The target was a YgjP-like metallopeptidase domain-containing protein from candidate-phyla bacteria. The site, bound in the model by an antibody Fv, was the exposed face of a helix and the segments flanking it.

Target sequence: MGFKENKEKALALITSRIAYFNKIYKYKYKKFAIKKQKTIWGSCSKKGNLNFNYKLIFLPTELLDYVIVHELCHLKEFNHSKKYWDLVEKAIPNYKILRKQARRFVIKSH

Starting Fv: VH: DVKLVESGGGLVKLGGSLKLSCAASGFDFEYYIMSWVRQTPEKRLELVATIYGPGDDTYHPDTMKGRFTISRDNAKNTLYLQMSSLKSEDTALYYCARVGPGYSLEFDYWGQGTTLTVSS VL: DVVMTQTPLSLPVSLGDPASISCRSSQSLLYINGNTLLHWYLQKPGQSPKLLIYKASTRASGVPDKFSGSGSGTDFTLKISRVEAEDQGVYFCSQSLTVNYTFGGGTKLEIK

Here is the predicted structure of the unmutated complex.
């Protein structure tokens, strides 16, 4: 199943999980985009533009959530400081385990 | 408490237009997926449209495309449905519904509905 | 589109008896994350639908344990262990596997 077919599901699922996490964070963002990218799961620009790889829907749900929270917290702390990770920990108490797992996942081209 | 209140229904002639509203409260409206779901006189439930928050991405079933437009005003916590070129089969009770923030995307809250009657 | 078929359309039940409602989908509702994307709603007379069961078997908040959902793949069942007057209404199954959510035709449960 290709990018077009999975984009709609990714939009729905990621939007739903951001709504969940924003009960905790209450961060403002204007929009996010679903991307077909080879090497990254998500990004947040200095201007607060969020992007998420459509293939996130194929990850275990804990890793999906970790990537979403990882990018959401960049709306408050751009650098990966202690303050940033304290924000992540609010929603993902076991983030250290998930961070290691997320680094091992490689976006496959097939 | 989550509350959804629809309004704007009424009697409209064939080919006419009408805009429905849904006032939302008790949750961070702008981040939630919202849908319009209608119930026909035969009591069948049908998805009409979905809007994803907080942006303007939408989904309309093929049978609804071109005639119905879902939109939202996040500053006013209000969901809208603009309907045009109305047909008799559009006669229904229109519900505003919230998609839950989980992984299963079920409708966790529904409004009371507002009735649209299309007459010749 | 995923077609949802409910049986029976009408279910008269004696007060205090169990009830069982069937829902069948035209394709498997098992999603890749392991969740079964089948949900049940109850519409009591004069009211809007309310979520009863989600993910085939998980009760929504405040729903008593006399309601149970089961099934997988394409065949699903909602059971009510002991029907009371307040359980009357129309029960709908629904799928969220696709963005075009679809609903079963409904089962009207009433006390005979």
């Amino acid at each position: 199943m290709g990018f077009k077919e999975n984009k709609e599901k990714a939009l729905a699922l990621i939007t739903s999980r951001i709504a969940y996490f924003n009960k905790i964070y209450k961060y403002k963002y204007k929009k996010f985009a679903i991307k077909k990218q080879k090497t990254i799961w998500g990004s947040c620009s200095k201007k607060g533009n969020l992007n998420f790889n459509y293939k996130l829907i194929f990850l275990p749900t804990e890793l999906l959530d970790y990537v979403i929270v990882h990018e959401l917290c960049h709306l408050k702390e751009f650098n990966h400081s202690k303050k940033y990770w304290d924000l992540v920990e609010k929603a993902i108490p076991n983030y250290k385990i998930l961070r290691k797992q997320a680094r091992r996942f490689v976006i496959k081209s097939h | 408490d989550v509350k959804l209140v629809e309004s704007g229904g009424g009697l409209v002639k064939l080919g006419g237009s009408l805009k429905l509203s849904c006032a939302a409260s008790g949750f961070d409206f702008e981040y939630y997926i919202m849908s319009w779901v209608r119930q026909t006189p035969e009591k069948r439930l049908e998805l009409v449209a979905t809007i994803y928050g907080p942006g303007d991405d939408t989904y309309h079933p093929d049978t609804m495309k071109g005639r119905f437009t879902i939109s939202r005003d996040n500053a006013k916590n209000t969901l809208y449905l603009q309907m045009s070129s109305l047909k008799s089969e559009d006669t229904a009770l229109y519900y505003c519904a919230r998609v839950g923030p989980g992984y299963s995307l079920e409708f966790d809250y529904w409004g009371q509905g507002t009735t649209l009657t299309v007459s010749s | 589109d995923v077609v949802m078929t409910q049986t029976p359309l009408s279910l008269p039940v004696s007060l205090g008896d169990p009830a069982s409602i069937s829902c069948r989908s035209s394709q498997s509702l098992l999603y890749i994350n392991g969740n079964t994307l089948l949900h049940w709603y109850l519409q009591k007379p004069g009211q809007s639908p309310k979520l009863l069961i989600y993910k085939a078997s998980t009760r929504a908040s405040g729903v008593p344990d006399k309601f149970s959902g089961s099934g997988s793949g394409t065949d699903f069942t909602l059971k009510i262990s002991r029907v009371e007057a307040e359980d009357q209404g129309v029960y709908f199954c629904s799928q969220s596997l696709t963005v075009n959510y679809t609903f079963g035709g409904g089962t009207k449960l009433e006390i005979k």

All structures and binding effects here came from calculation, not experiment. Numbering runs sequentially along each chain rather than following an antibody scheme. Antibody residues carry VH or VL, and unprefixed residues belong to the target. Each candidate was built from and compared with the reference, the best design at that point.

## Candidate 1: VH G102->M

VH G102, in CDR-H3, hydrogen-bonded to target S16 through its backbone. Methionine was predicted to be strongly deleterious, and no reliable binding pose emerged. With the loop lying so close to the helix, there was probably little room for a side chain.

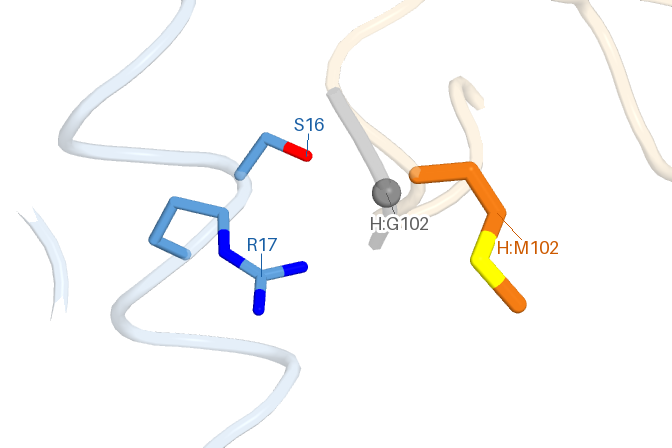
VH G102->M near S16 and R17, with the old residue in gray, the new one in orange and target residues in blue. These views use one predicted model apiece and draw its polar contacts as dashes; the text counts only contacts that most of the models share.

## Candidate 2: VH L105->D

Further along CDR-H3, VH L105 rested against target A12 and L13. Predicted affinity was far lower with aspartate. The Fv could not be placed with confidence, plausibly because a nonpolar patch offers a carboxylate nothing in exchange for the water it sheds.

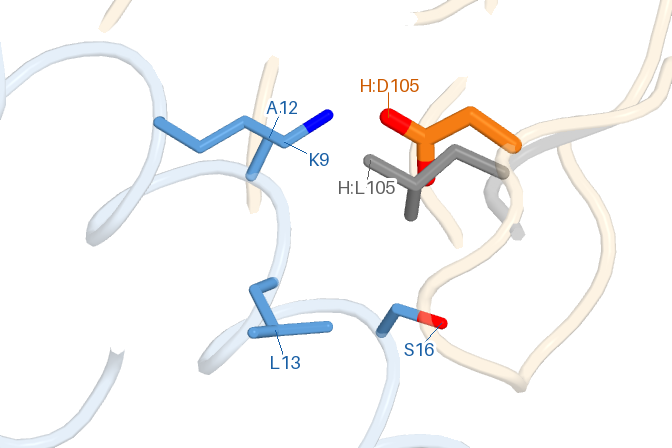
VH L105->D, overlaid on the reference pose, with target K9, A12, L13 and S16.

## Candidate 3: VH Y103->H

VH Y103 lay against target R17, T61 and D65, hydrogen-bonding to R17 and D65. Histidine was predicted to diminish binding sharply. The complex was too uncertain to show why, though a smaller, more polar ring may have packed poorly here.

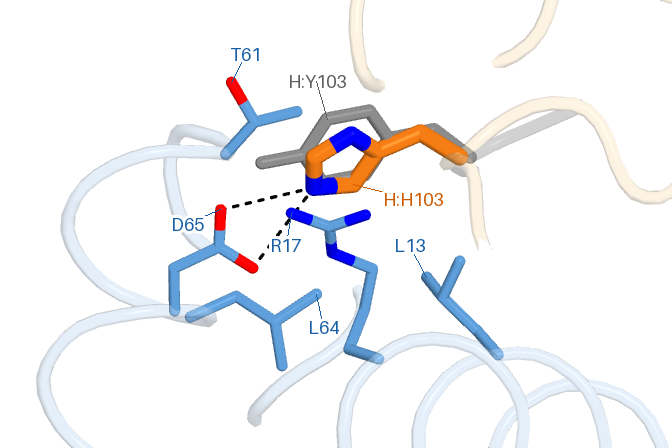
VH Y103->H among target L13, R17, T61, L64 and D65.

## Candidate 4: VH G55->S + VL Y31->P

VH G55, in CDR-H2, only grazed target K30, while VL Y31, in CDR-L1, leaned on K9. The pair was predicted to be beneficial and became the reference.

VH S55 brushed K31, and VL P31 made no lasting contact. VL N33 gained a hydrogen bond to the L59 backbone, while VL S96 lost its backbone bond to K9. Proline may have favorably reshaped CDR-L1, but neither mutation was tested alone.

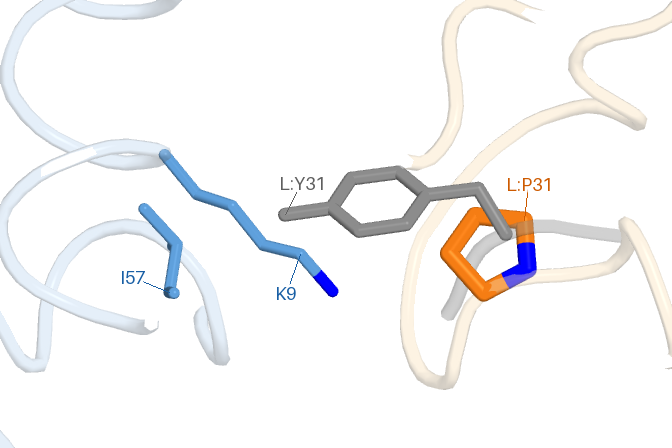
VL Y31->P beside target K9 and I57.

## Candidate 5: VL I32->G + VL N33->D

In CDR-L1, VL I32 covered target F58, and VL N33 bonded to the L59 backbone. Predicted affinity was lower for this candidate. The glycine made no persistent contact, and the aspartate sat against T61 without the hydrogen bond. Losing either the hydrophobic cover or the amide donor could have been responsible.

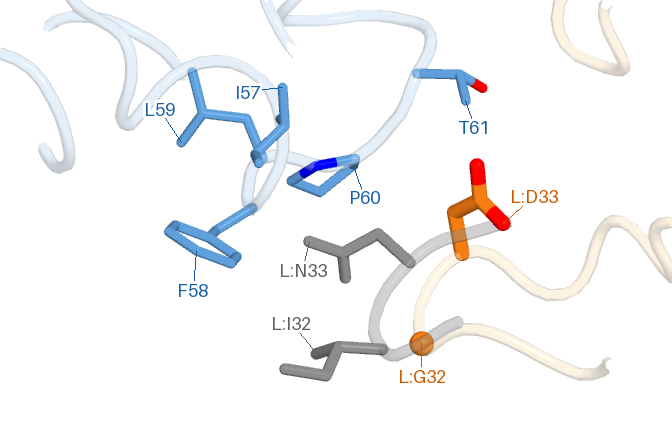
VL I32->G + VL N33->D along target I57 to T61.

## Candidate 6: VH Y103->W

In the reference, VH Y103 nestled among target L13, R17, T61, L64 and D65, still bonded to R17 and D65. Tryptophan was predicted to be highly deleterious. It kept the same neighbors without the hydrogen bonds, and VL N33 lost its bond to L59. The bulkier ring may have nudged the adjacent VL contact out of position.

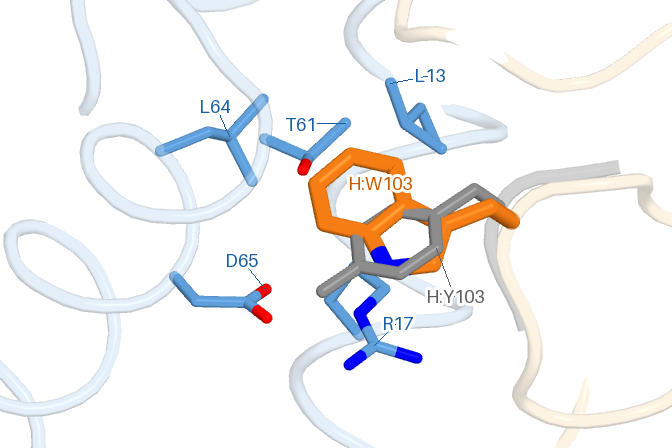
VH Y103->W with target L13, R17, T61, L64 and D65.

## Candidate 7: VH Y52->E

The ring of VH Y52, in CDR-H2, lay over target L11 and A12. Glutamate was predicted to diminish binding greatly, and it left no dependable pose. The likely problem was trading a broad aromatic surface for a charge beside nonpolar residues.

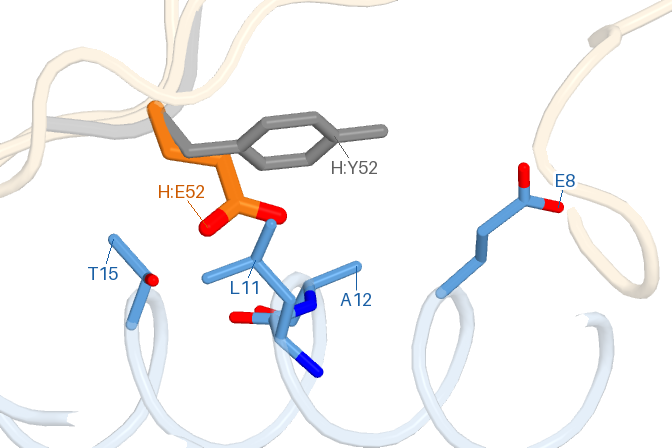
VH Y52->E, superimposed on the reference pose, with target E8, L11, A12 and T15.

## Candidate 8: VL V99->L

VL V99, in CDR-L3, sat against target E8. With leucine, predicted affinity was much lower. The new side chain still touched E8, so the contacts did not explain the drop. Valine's compact, beta-branched shape may have suited the loop better.

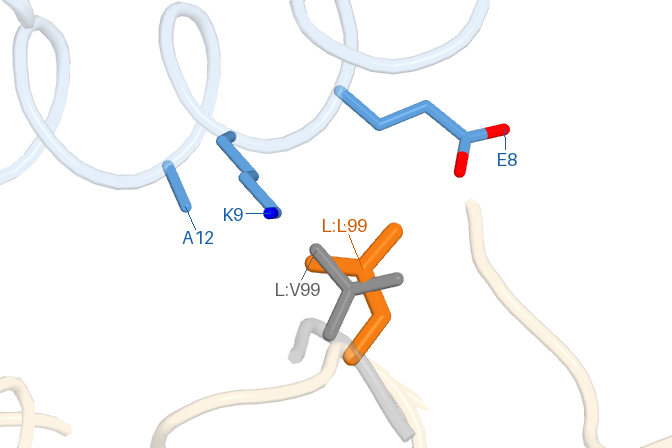
VL V99->L near target E8, K9 and A12.

## Candidate 9: VH Y59->L + VH G102->P

VH Y59 made only glancing contact with target E8, and VH G102 held its backbone bond to S16. Together the mutations were predicted to be severely deleterious, with no clear binding geometry. Proline lacks a backbone NH and cannot adopt many of glycine's conformations, which made it the likelier cause, although the leucine could have contributed.

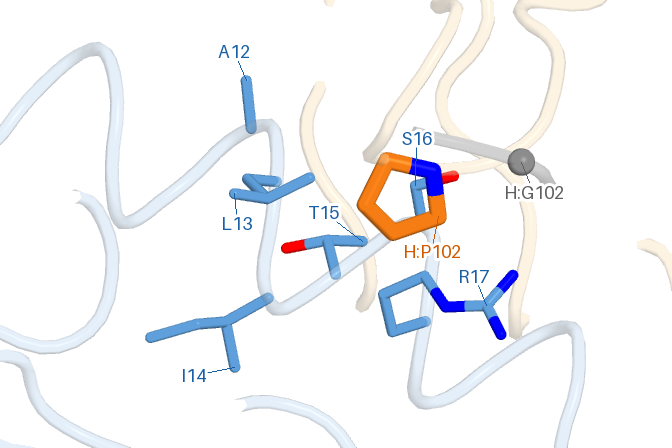
VH G102->P, overlaid on the reference pose, along target A12 to R17.

## Candidate 10: VH G53->N

VH G53, in CDR-H2, just reached target T15. Asparagine gave a far lower predicted affinity and an unresolved pose. This turn may have depended on glycine's small size or backbone freedom.

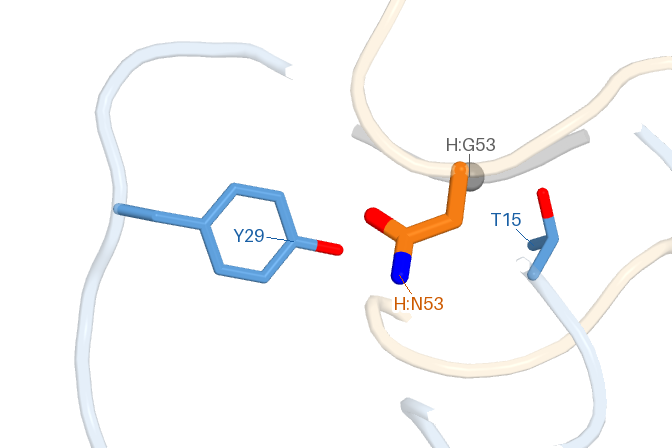
VH G53->N near target T15 and Y29.

## Candidate 11: VL N33->V

VL N33 hydrogen-bonded to the backbone of target L59. Valine was predicted to diminish binding steeply, and the model settled on no trustworthy pose. Like aspartate, valine has no side-chain donor, which suggested that the amide mattered here.

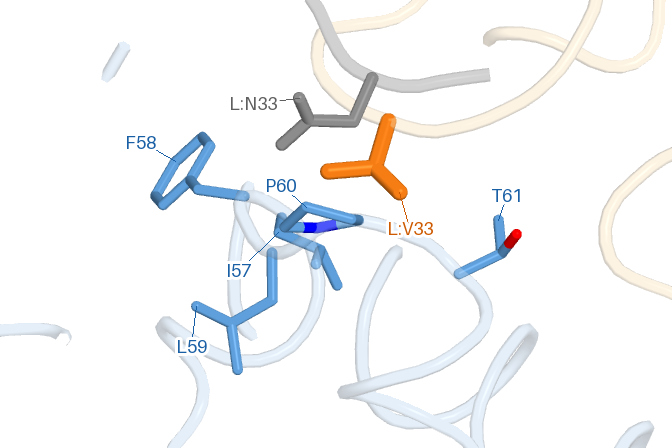
VL N33->V, placed on the reference pose, beside target I57 to T61.

## Candidate 12: VH Y103->P

VH Y103 contacted target L13, R17, T61, L64 and D65, with hydrogen bonds to R17 and D65. Proline was predicted to boost binding and was carried forward.

It touched only R17 and T61. Elsewhere, VL N35 gained a hydrogen bond to T61, and VH Y31 lost contact with A19. The tyrosine's hydrogen bonds were thus dispensable in the model. Unlike histidine or tryptophan, proline may have made up for them by stiffening CDR-H3 and leaving CDR-L1 room to approach.

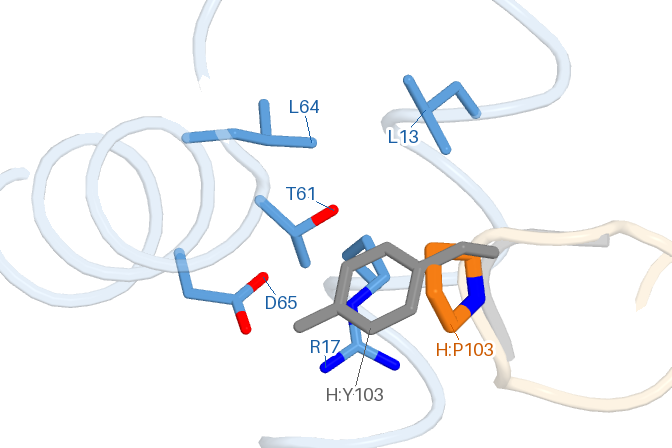
VH Y103->P among target L13, R17, T61, L64 and D65.

## Candidate 13: VL N33->D + VL V99->L

VL N33 now bonded to the target I57 backbone, touched P60 and bonded to T61 through its own backbone. VL V99 still met E8. Predicted affinity was far lower, and no convincing complex formed. The leucine had been damaging alone, and a carboxylate facing backbone carbonyls may have added to the cost.

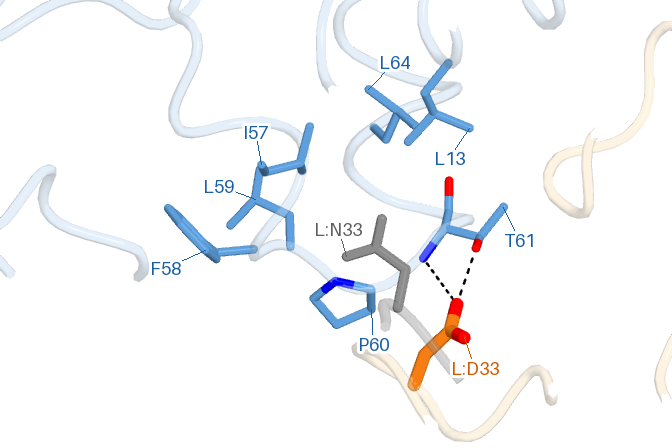
VL N33->D with target L13, I57 to T61, and L64.

## Candidate 14: VH P54->L + VH P101->D

VH P54 rested on target Y29 and K30. VH P101 lay against A19 and Y20, with backbone bonds to S16 and R17. The pair was predicted to be about neutral and was not kept.

VH L54 retained only Y29. VH D101 preserved the proline's contacts and added a salt bridge to K23, while VH D28 gained a hydrogen bond to N22 and VH Y31 picked up A19 and N22. The lost rigidity of the prolines may have offset these gains.

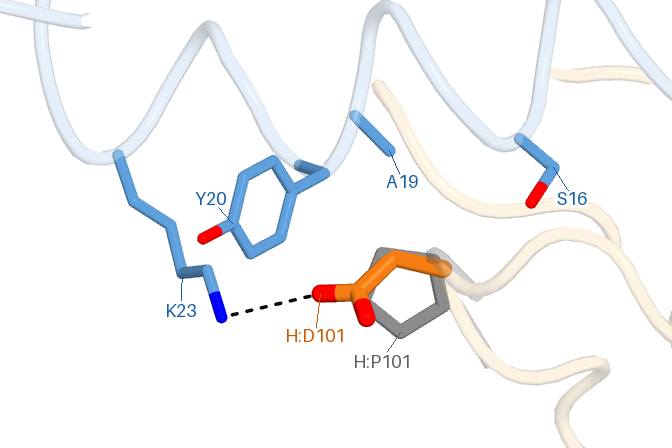
VH P101->D beside target S16, A19, Y20 and K23.

## Candidate 15: VL L37->E

VL L37, in CDR-L1, had no consistent contact with the target. Predicted affinity was higher with glutamate, and this candidate became the reference.

VL E37 formed a salt bridge with K9. That lysine also gained hydrogen bonds to the backbones of VL S96 and VL L97, plus packing from VH L105. The charge probably held the flexible lysine where its other partners could engage it.

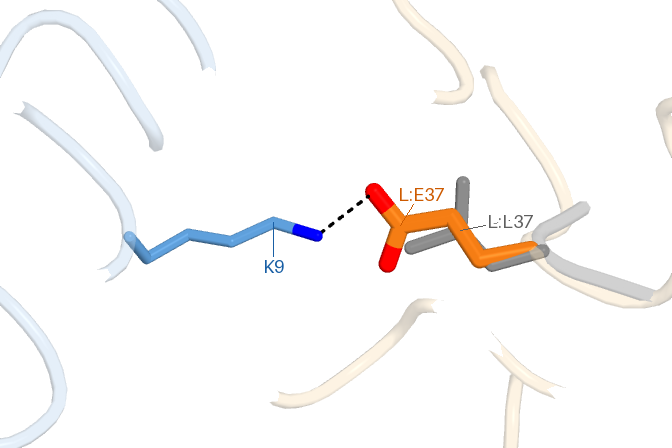
VL L37->E and target K9.

## Candidate 16: VH Y52->L + VH G53->V

VH Y52 covered target L11 and A12, and VH G53 skimmed T15 and Y29. The combination was predicted to be strongly deleterious.

VH L52 kept only L11, while VH V53 pressed on T15 and made a backbone hydrogen bond to it. VH P54 exchanged K30 for F32, and VH I33 lost S16. A displaced CDR-H2 seemed likely, though the effects of the two mutations could not be separated.

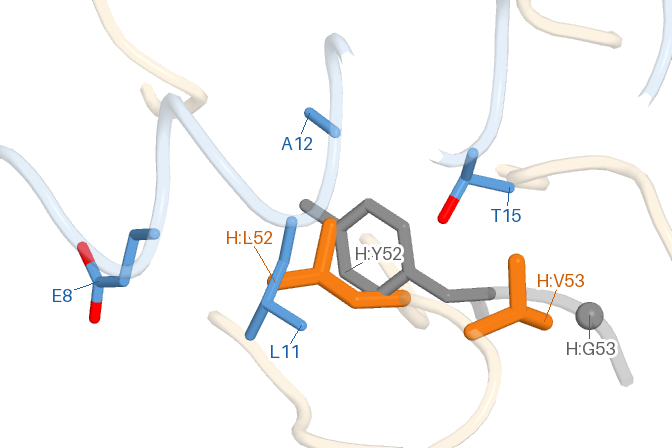
VH Y52->L + VH G53->V near target E8, L11, A12 and T15.

## Candidate 17: VH I33->T + VH L105->S

VH I33, in CDR-H1, contacted target A12, T15 and S16, and VH L105 contacted K9, A12 and L13. These mutations were predicted to diminish binding heavily, leaving the pose uncertain. Smaller, polar side chains probably stripped away the hydrophobic cover around A12.

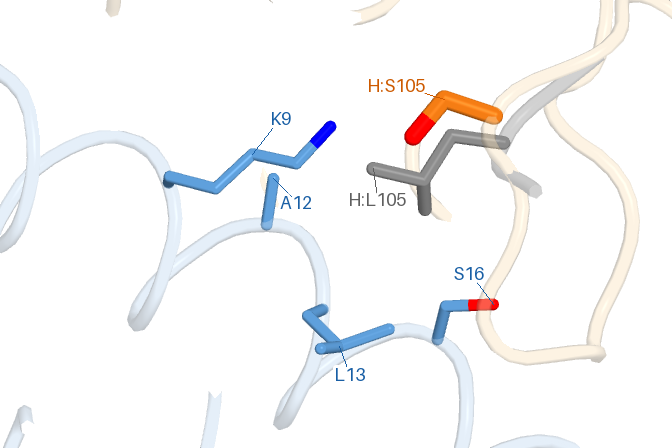
VH L105->S, overlaid on the reference pose, with target K9, A12, L13 and S16.

## The final design and what the predictions favored

Candidate 15 was the best overall, carrying VH G55->S + VH Y103->P + VL Y31->P + VL L37->E. Its predicted affinity was far higher than that of the starting Fv, and its interface was modelled with confidence.

Final Fv: VH: DVKLVESGGGLVKLGGSLKLSCAASGFDFEYYIMSWVRQTPEKRLELVATIYGPSDDTYHPDTMKGRFTISRDNAKNTLYLQMSSLKSEDTALYYCARVGPGPSLEFDYWGQGTTLTVSS VL: DVVMTQTPLSLPVSLGDPASISCRSSQSLLPINGNTELHWYLQKPGQSPKLLIYKASTRASGVPDKFSGSGSGTDFTLKISRVEAEDQGVYFCSQSLTVNYTFGGGTKLEIK

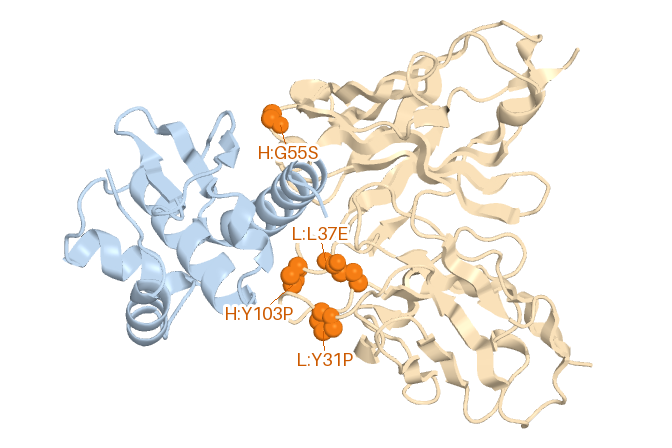
The final complex, with the target in pale blue, the Fv in pale orange and side chains that differ from the start as orange spheres.

The predictions favored nonpolar or aromatic cover around target L11, A12 and L13, supplied by VH I33, VH Y52 and VH L105, with the backbone of VH G100 to G102 bonded to S16. Around that core, they favored an acid at VL 37 for K9, a compact proline at VH 103 by R17, and asparagines at VL 33 and VL 35 for the I57 backbone and T61. Hydrophobic VL I32 covered F58.

They disfavored charged or small polar residues on the hydrophobic patch, replacing the glycines at VH 53 and VH 102, histidine or tryptophan at VH 103, removing the amide at VL 33, and enlarging VL V99 to leucine.